An aspartate on a short helix of ferrous iron transport protein A from Bifidobacterium was the most distinctive residue of this site, presenting its charge to a nanobody beside an exposed strand edge.

Target sequence: MALPRQIPSGARVVVRVIEGVDPADGRTKFRDFVGHVLAWDGRTLELSRDAAANGSRPQQRVSIDADTIATLKPVPERPRVRP

Starting nanobody: EVQLVESGGGVVQPGGSLRLSCAASGFPIGLYAMRWYRQAAGIERELIASIRRFDITDYVDSVKGRFTISRDNSENTMYLQMNSLRAEDTGLYYCARRDHTGYYIGRPPPPAKVYWGQGTLVTVSS

Folding the sequences together gives this model.
């Protein structure tokens, strides 16, 4: 329910962010980011968003306002597939 | 038009209690982070409590355990219950709405816009 006061740097998380409310039907819109925590101060989450597995998008730094976070939970590391 | 109107301030003895109200209009209060600030004479406004989506609350240490922020979305009103009041709690209390900044990729977010009420005076005097 409440966001944690501390999140370790380097933890891999999925963060669901509230993007808004659809005016047509009133449903809440969400967007998910998966990545590694760079910093967390209780107001802003700095996340190193994972690169797309297929290479189409590089790793990105994302700054997320805590007020817009719906859920945040740990996820396992991606399996290593490149020998 | 966004408006925030505080009420419930007054004069109270140390150790007493007050409940402040912030009546909001022009927006649904439950969709925004809402905050209480206070300002003692000669000092900058101090954030003291916030309430976010899903009623996630946070407090500065000086009021933690004594003050409780809450809201009633059906009445479009936010509250601050202040218990165990001390002389240093004297000041002008403001409610505020913080606009969402969302998320930003590859750059820091700009400062959030904050809408202010007019304030309600709390005096703690023996």
């Amino acid at each position: 329910m409440a966001l944690p006061r501390q999140i370790p740097s380097g933890a891999r998380v999925v963060v669901r962010v509230i993007e808004g409310v659809d005016p047509a039907d009133g449903r809440t819109k969400f967007r998910d980011f998966v990545g590694h925590v760079l910093a967390w101060d209780g107001r802003t989450l700095e996340l190193s968003r994972d690169a797309a597995a297929n290479g189409s998008r590089p790793q990105q730094r994302v700054s997320i306002d805590a007020d817009t976070i719906a859920t945040l939970k740990p996820v396992p590391e991606r399996p290593r597939v490149r020998p | 038009e966004v408006q925030l109107v505080e009420s419930g301030g007054g004069v109270v003895q140390p150790g007493g209690s007050l409940r402040l109200s912030c009546a909001a209009s022009g927006f649904p209060i439950g969709l925004y982070a809402m905050r209480w600030y206070r300002q003692a004479a000669g000092i900058e406004r101090e954030l003291i409590a916030s309430i976010r989506r899903f009623d996630i609350t946070d407090y500065v240490d000086s009021v933690k355990g004594r003050f409780t922020i809450s809201r009633d979305n059906s009445e479009n009103t936010m509250y601050l219950q202040m218990n165990s009041l001390r002389a240093e709690d004297t000041g002008l209390y403001y409610c505020a709405r913080r606009d969402h900044t969302g998320y930003y990729i590859g750059r820091p977010p700009p400062p959030a816009k904050v809408y202010w009420g007019q304030g309600t005076l709390v005096t703690v005097s023996s």

Numbering runs sequentially along each chain, without an antibody scheme. All structures and binding effects were computed rather than measured.

That aspartate, target D67, initially met binder A33, R52 and R98. The nanobody's CDR3 ran alongside the target strand, its backbone hydrogen bonded to that of target R61, S63 and D65.

## Variant 1: G106→F

Following G106→F, predicted binding to the target was reduced. This CDR3 glycine had shared a backbone hydrogen bond with target R61. A phenyl ring may have been hard to accommodate there, but the variant could not be placed reliably. The starting design remained the current lead.

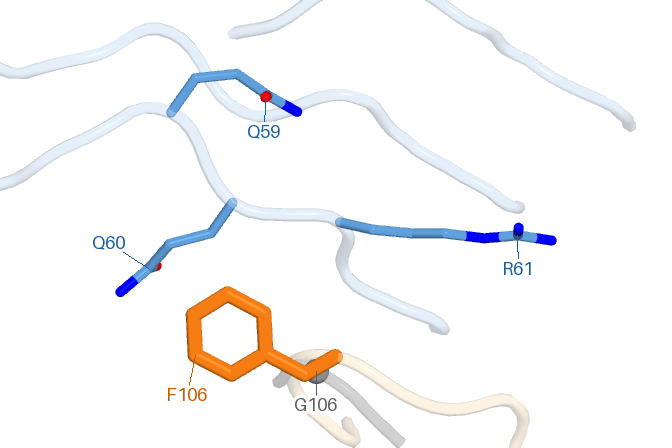
G106→F near target Q59, Q60 and R61, with the old side chain gray, the new one orange and target residues blue. Throughout, dashed lines are the polar contacts of just the one model drawn; the text follows the consensus of the predictions, so the two can differ.

## Variant 2: G106→N

The binder with G106→N was expected to bind about as avidly as the current lead. Asparagine kept the backbone pairing with target R61, added a hydrogen bond to that residue's backbone and rested against target Q60. The extra contacts brought no clear benefit, so glycine stayed.

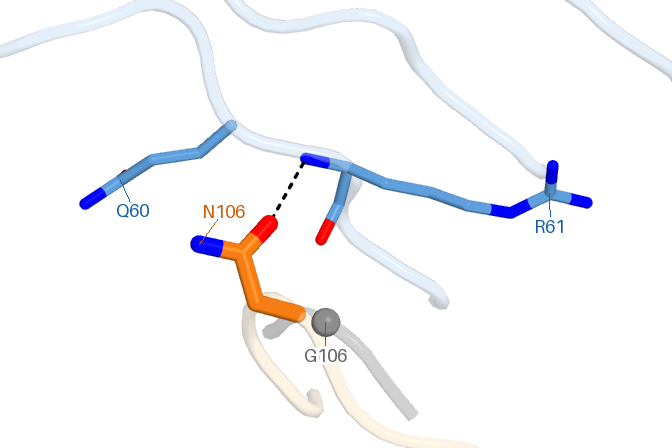
G106→N beside target Q60 and R61.

## Variant 3: R98→L + Y103→L

Next came R98→L + Y103→L, which worsened modelled binding and was dropped. Binder R98 had formed salt bridges with target D65 and D67, while binder Y103 had hydrogen bonded to target E19 and R31 and lain against F33, V62 and I64. Leucine cannot supply those polar interactions, but no dependable complex emerged, and neither replacement could be blamed individually.

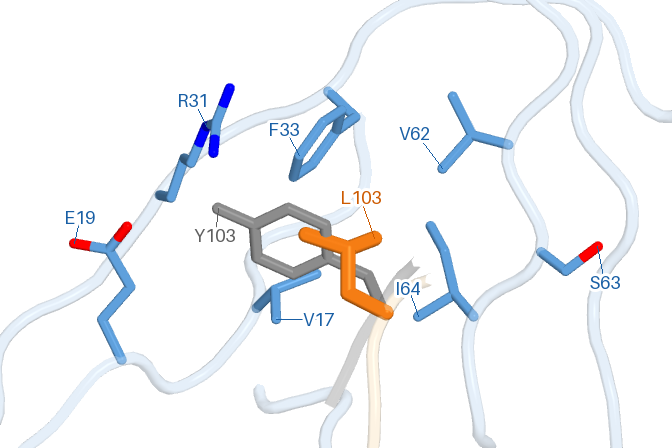
Y103→L among target E19, R31, F33, V62 and I64.

## Variant 4: T101→R

The T101→R replacement was roughly neutral for predicted affinity and was not kept. Threonine had hydrogen bonded to target D65, whereas arginine found no lasting partner, and binder F54 lost touch with target A70. Apparently neither contact was essential in this setting.

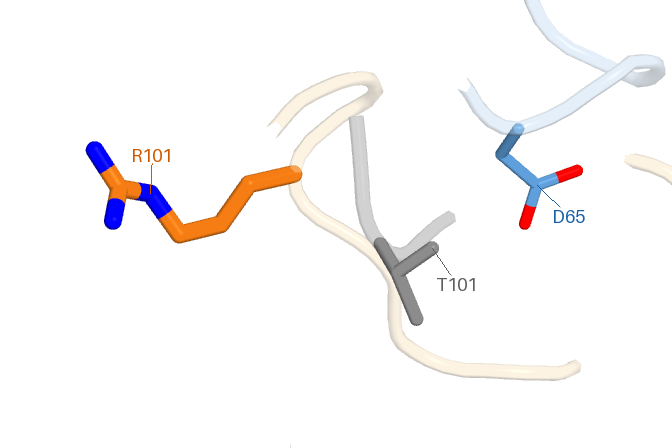
T101→R beside target D65.

## Variant 5: G102→T + Y104→Q

If I had to sum up the prediction for G102→T + Y104→Q in a word, it was worse. These binder positions had paired through their backbones with target D65 and S63, respectively. A branched threonine might have crowded that pairing, but the binding geometry was uncertain and glutamine could equally have contributed. Neither was retained.

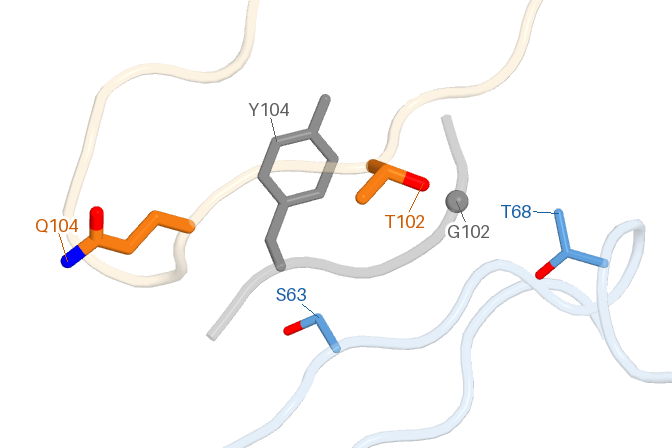
G102→T + Y104→Q laid onto the earlier design's pose, near target S63 and T68.

## Variant 6: Y104→H

With Y104→H, the binder was expected to bind more tightly, and it became the current lead. The backbone bond to target S63 persisted. Nearby, binder H100 reached target D67 and binder T101 gained a backbone hydrogen bond to target D65, although binder I56 left target M1. Histidine may therefore have acted indirectly, by changing how the loop settled.

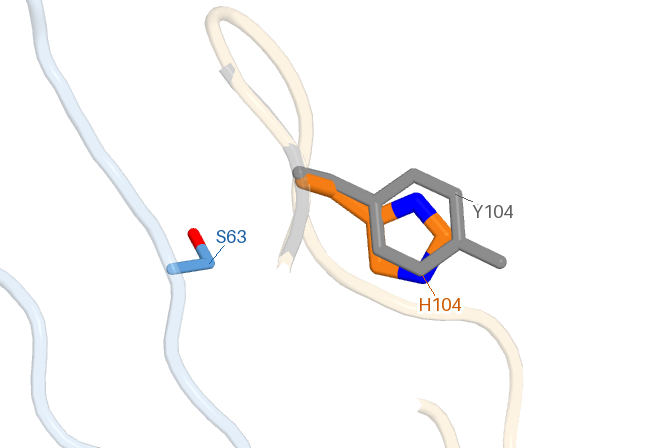
Y104→H beside target S63.

## Variant 7: R35→S + R98→T

Following R35→S + R98→T, computed binding was sharply reduced. In the current lead, both binder arginines formed salt bridges with target D67, and R98 also reached target D65. The variant gave no trustworthy arrangement, but short neutral side chains presumably left those carboxylates poorly compensated. Both arginines stayed.

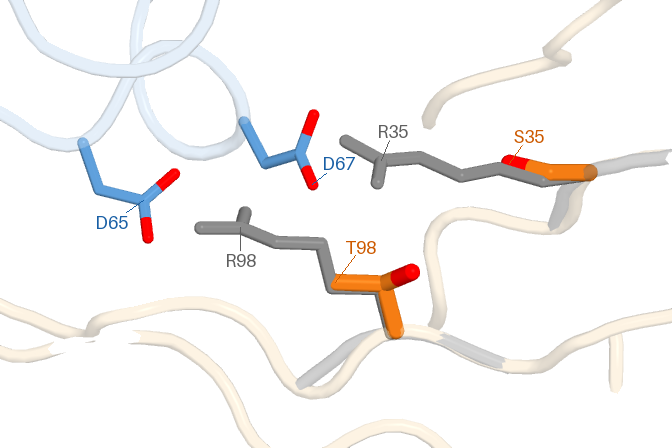
R35→S + R98→T laid onto the earlier design's pose, near target D65 and D67.

## Variant 8: F54→L + G106→N

The binder with F54→L + G106→N was predicted to bind far more avidly than the current lead, and replaced it. In CDR2, phenylalanine had touched target I18; leucine reached both I18 and F30. Asparagine again engaged target Q60 and R61, while binder H100 slipped off target D67. Since G106→N alone had been neutral earlier, I suspected a better hydrophobic fit by leucine, though the pair may have acted together.

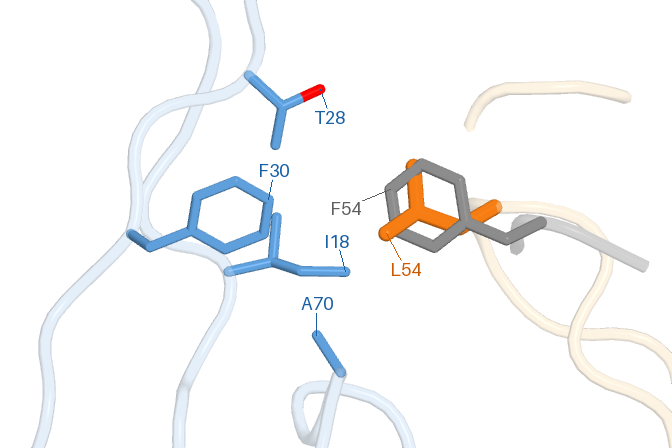
F54→L among target I18, T28, F30 and A70.

## Variant 9: H104→S

Then came H104→S, which weakened predicted binding and was set aside. Serine preserved the backbone hydrogen bond to target S63, so the contacts did not explain the decline.

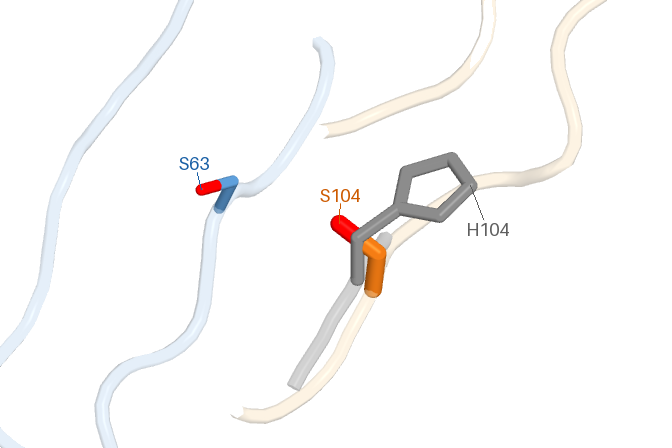
H104→S beside target S63.

## Variant 10: A33→Y

The A33→Y replacement greatly reduced modelled affinity and was discarded. This CDR1 alanine had sat against target D67. Tyrosine kept that contact, hydrogen bonded to the aspartate's backbone and touched target T68. The added contacts did not account for the loss, though so large a ring may have strained the fit around the helix.

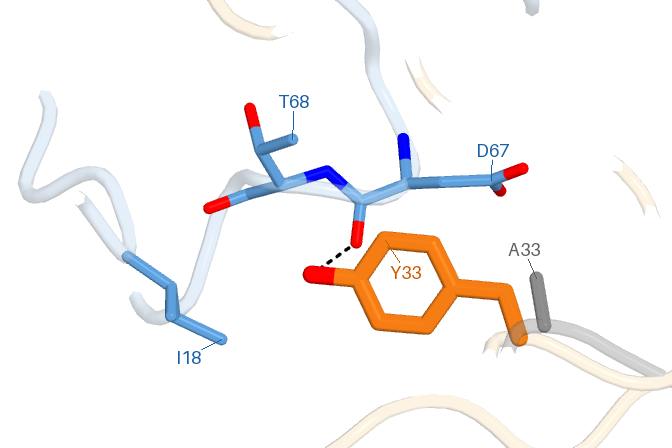
A33→Y near target I18, D67 and T68.

## Variant 11: R98→S

In short, the prediction for R98→S was far worse. Serine traded the salt bridges with target D65 and D67 for a hydrogen bond to target R43, and binder H100 and T101 also lost contacts. Although the arginine had lain near the like charge of R43, pairing with the aspartates evidently mattered more. It stayed.

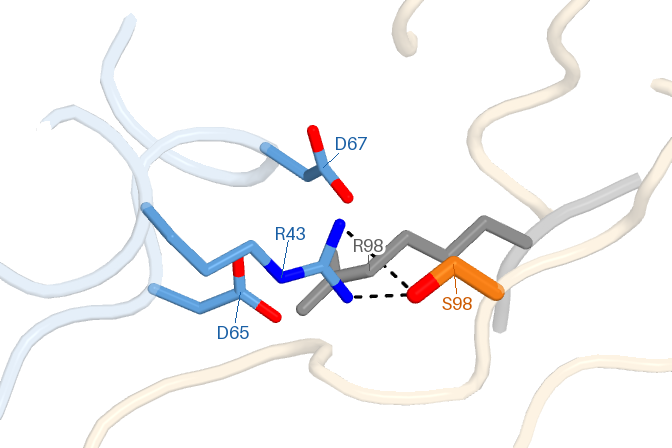
R98→S near target R43, D65 and D67.

## Variant 12: H100→A

With H100→A, the binder was expected to hold more tightly, making it the current lead. Histidine had leaned on target D65 and T68. Alanine instead met target D67, and the backbone of binder G102 gained a hydrogen bond to target T68. Less bulk plausibly let the loop nestle against the helix.

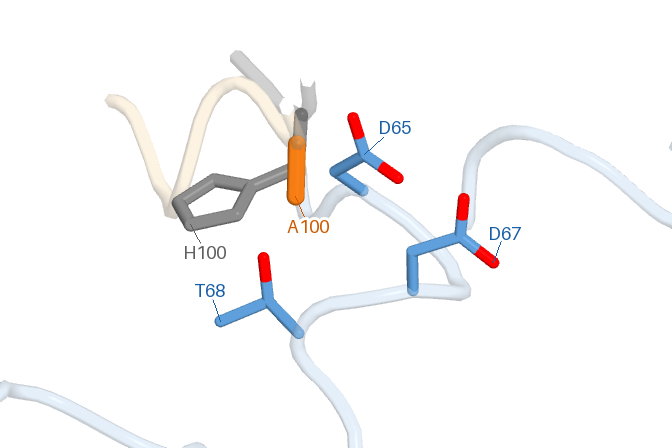
H100→A near target D65, D67 and T68.

## Variant 13: H104→S + I105→Y

Following H104→S + I105→Y, predicted binding fell, and neither was kept. Serine still paired with target S63. Tyrosine retained isoleucine's contacts with target Q60 and V62, reached F33 and hydrogen bonded to R31, but binder G102 lost its bond to target T68. Serine had already been unfavorable alone, so tyrosine's own effect remained unresolved.

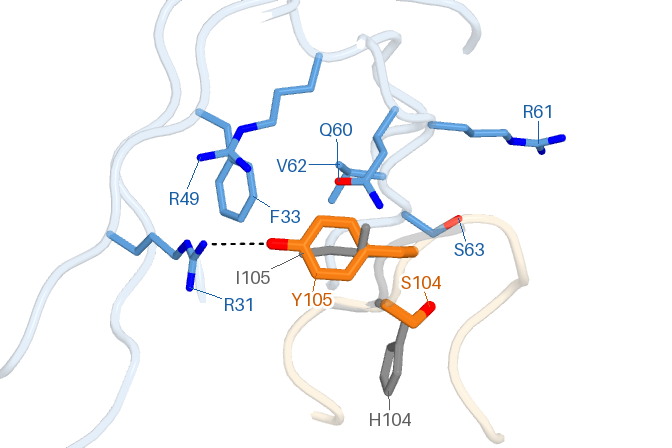
H104→S + I105→Y near target R31, F33, Q60, V62 and S63.

## Variant 14: R53→L

The binder with R53→L was predicted to bind about as avidly as the current lead, which stood. Both side chains lay against target I18, suggesting that this contact depended on aliphatic carbon more than charge.

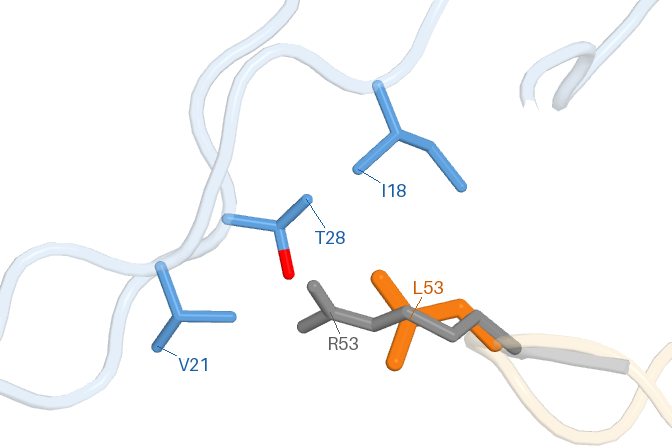
R53→L near target I18, V21 and T28.

## Variant 15: G102→F

Next was G102→F, which severely worsened computed binding and was rejected. The ring touched target E19 and T68, but glycine's backbone hydrogen bonds to target D65 and T68 disappeared. Binder A100 also left target D67, and binder I105 left target V62, as though the ring had levered the loop away.

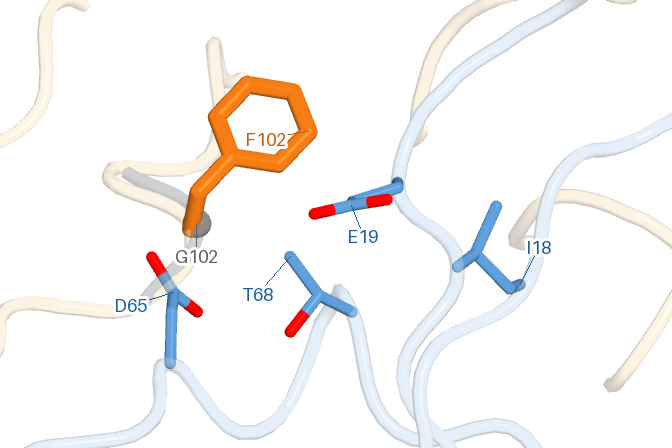
G102→F among target I18, E19, D65 and T68.

## Variant 16: A33→V

The A33→V replacement left predicted affinity about the same, so alanine stayed. Valine likewise rested on target D67, suggesting room for a modest side chain where tyrosine had fared badly.

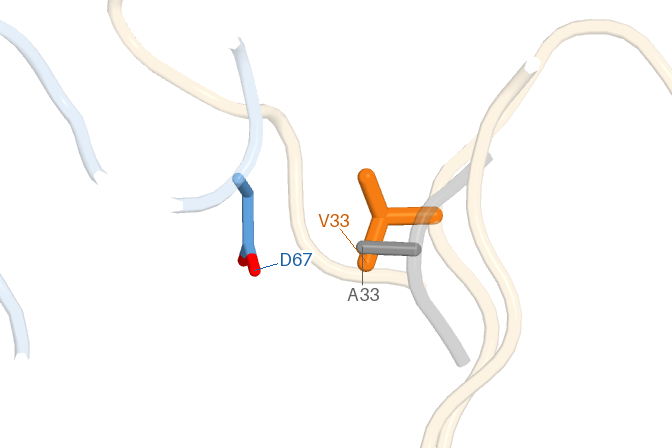
A33→V beside target D67.

## What the predictions favored

The best design carried F54→L + H100→A + Y104→H + G106→N and was predicted to bind far better than the start, with a confidently modelled interface.

Final nanobody: EVQLVESGGGVVQPGGSLRLSCAASGFPIGLYAMRWYRQAAGIERELIASIRRLDITDYVDSVKGRFTISRDNSENTMYLQMNSLRAEDTGLYYCARRDATGYHINRPPPPAKVYWGQGTLVTVSS

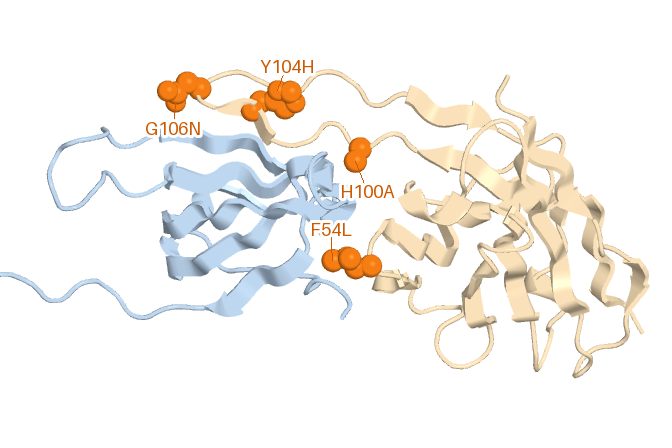
The whole final complex, with the target pale blue, the binder pale orange and side chains differing from the start as orange spheres.

The predictions favored a CDR3 whose backbone paired with target D65, S63 and R61 through binder positions 102, 104 and 106. Glycine suited 102, histidine did best among those tried at 104, and glycine or asparagine served at 106. Between them, binder Y103 combined aromatic packing with hydrogen bonds, although it was never changed alone.

Around target D65 and D67, they favored positive charge, most clearly binder R98, with R35 also bridging to D67. Small neighbors suited this region: alanine or valine at binder 33 and alanine at 100. Toward target I18 and F30, leucine at binder 54 was favored in company with N106, while 53 accepted arginine or leucine.

The changes to avoid were removing the arginine at binder 98, placing serine at 104, and putting large aromatic rings at 33, 102 or 106. Extra contacts alone were a poor guide to predicted affinity.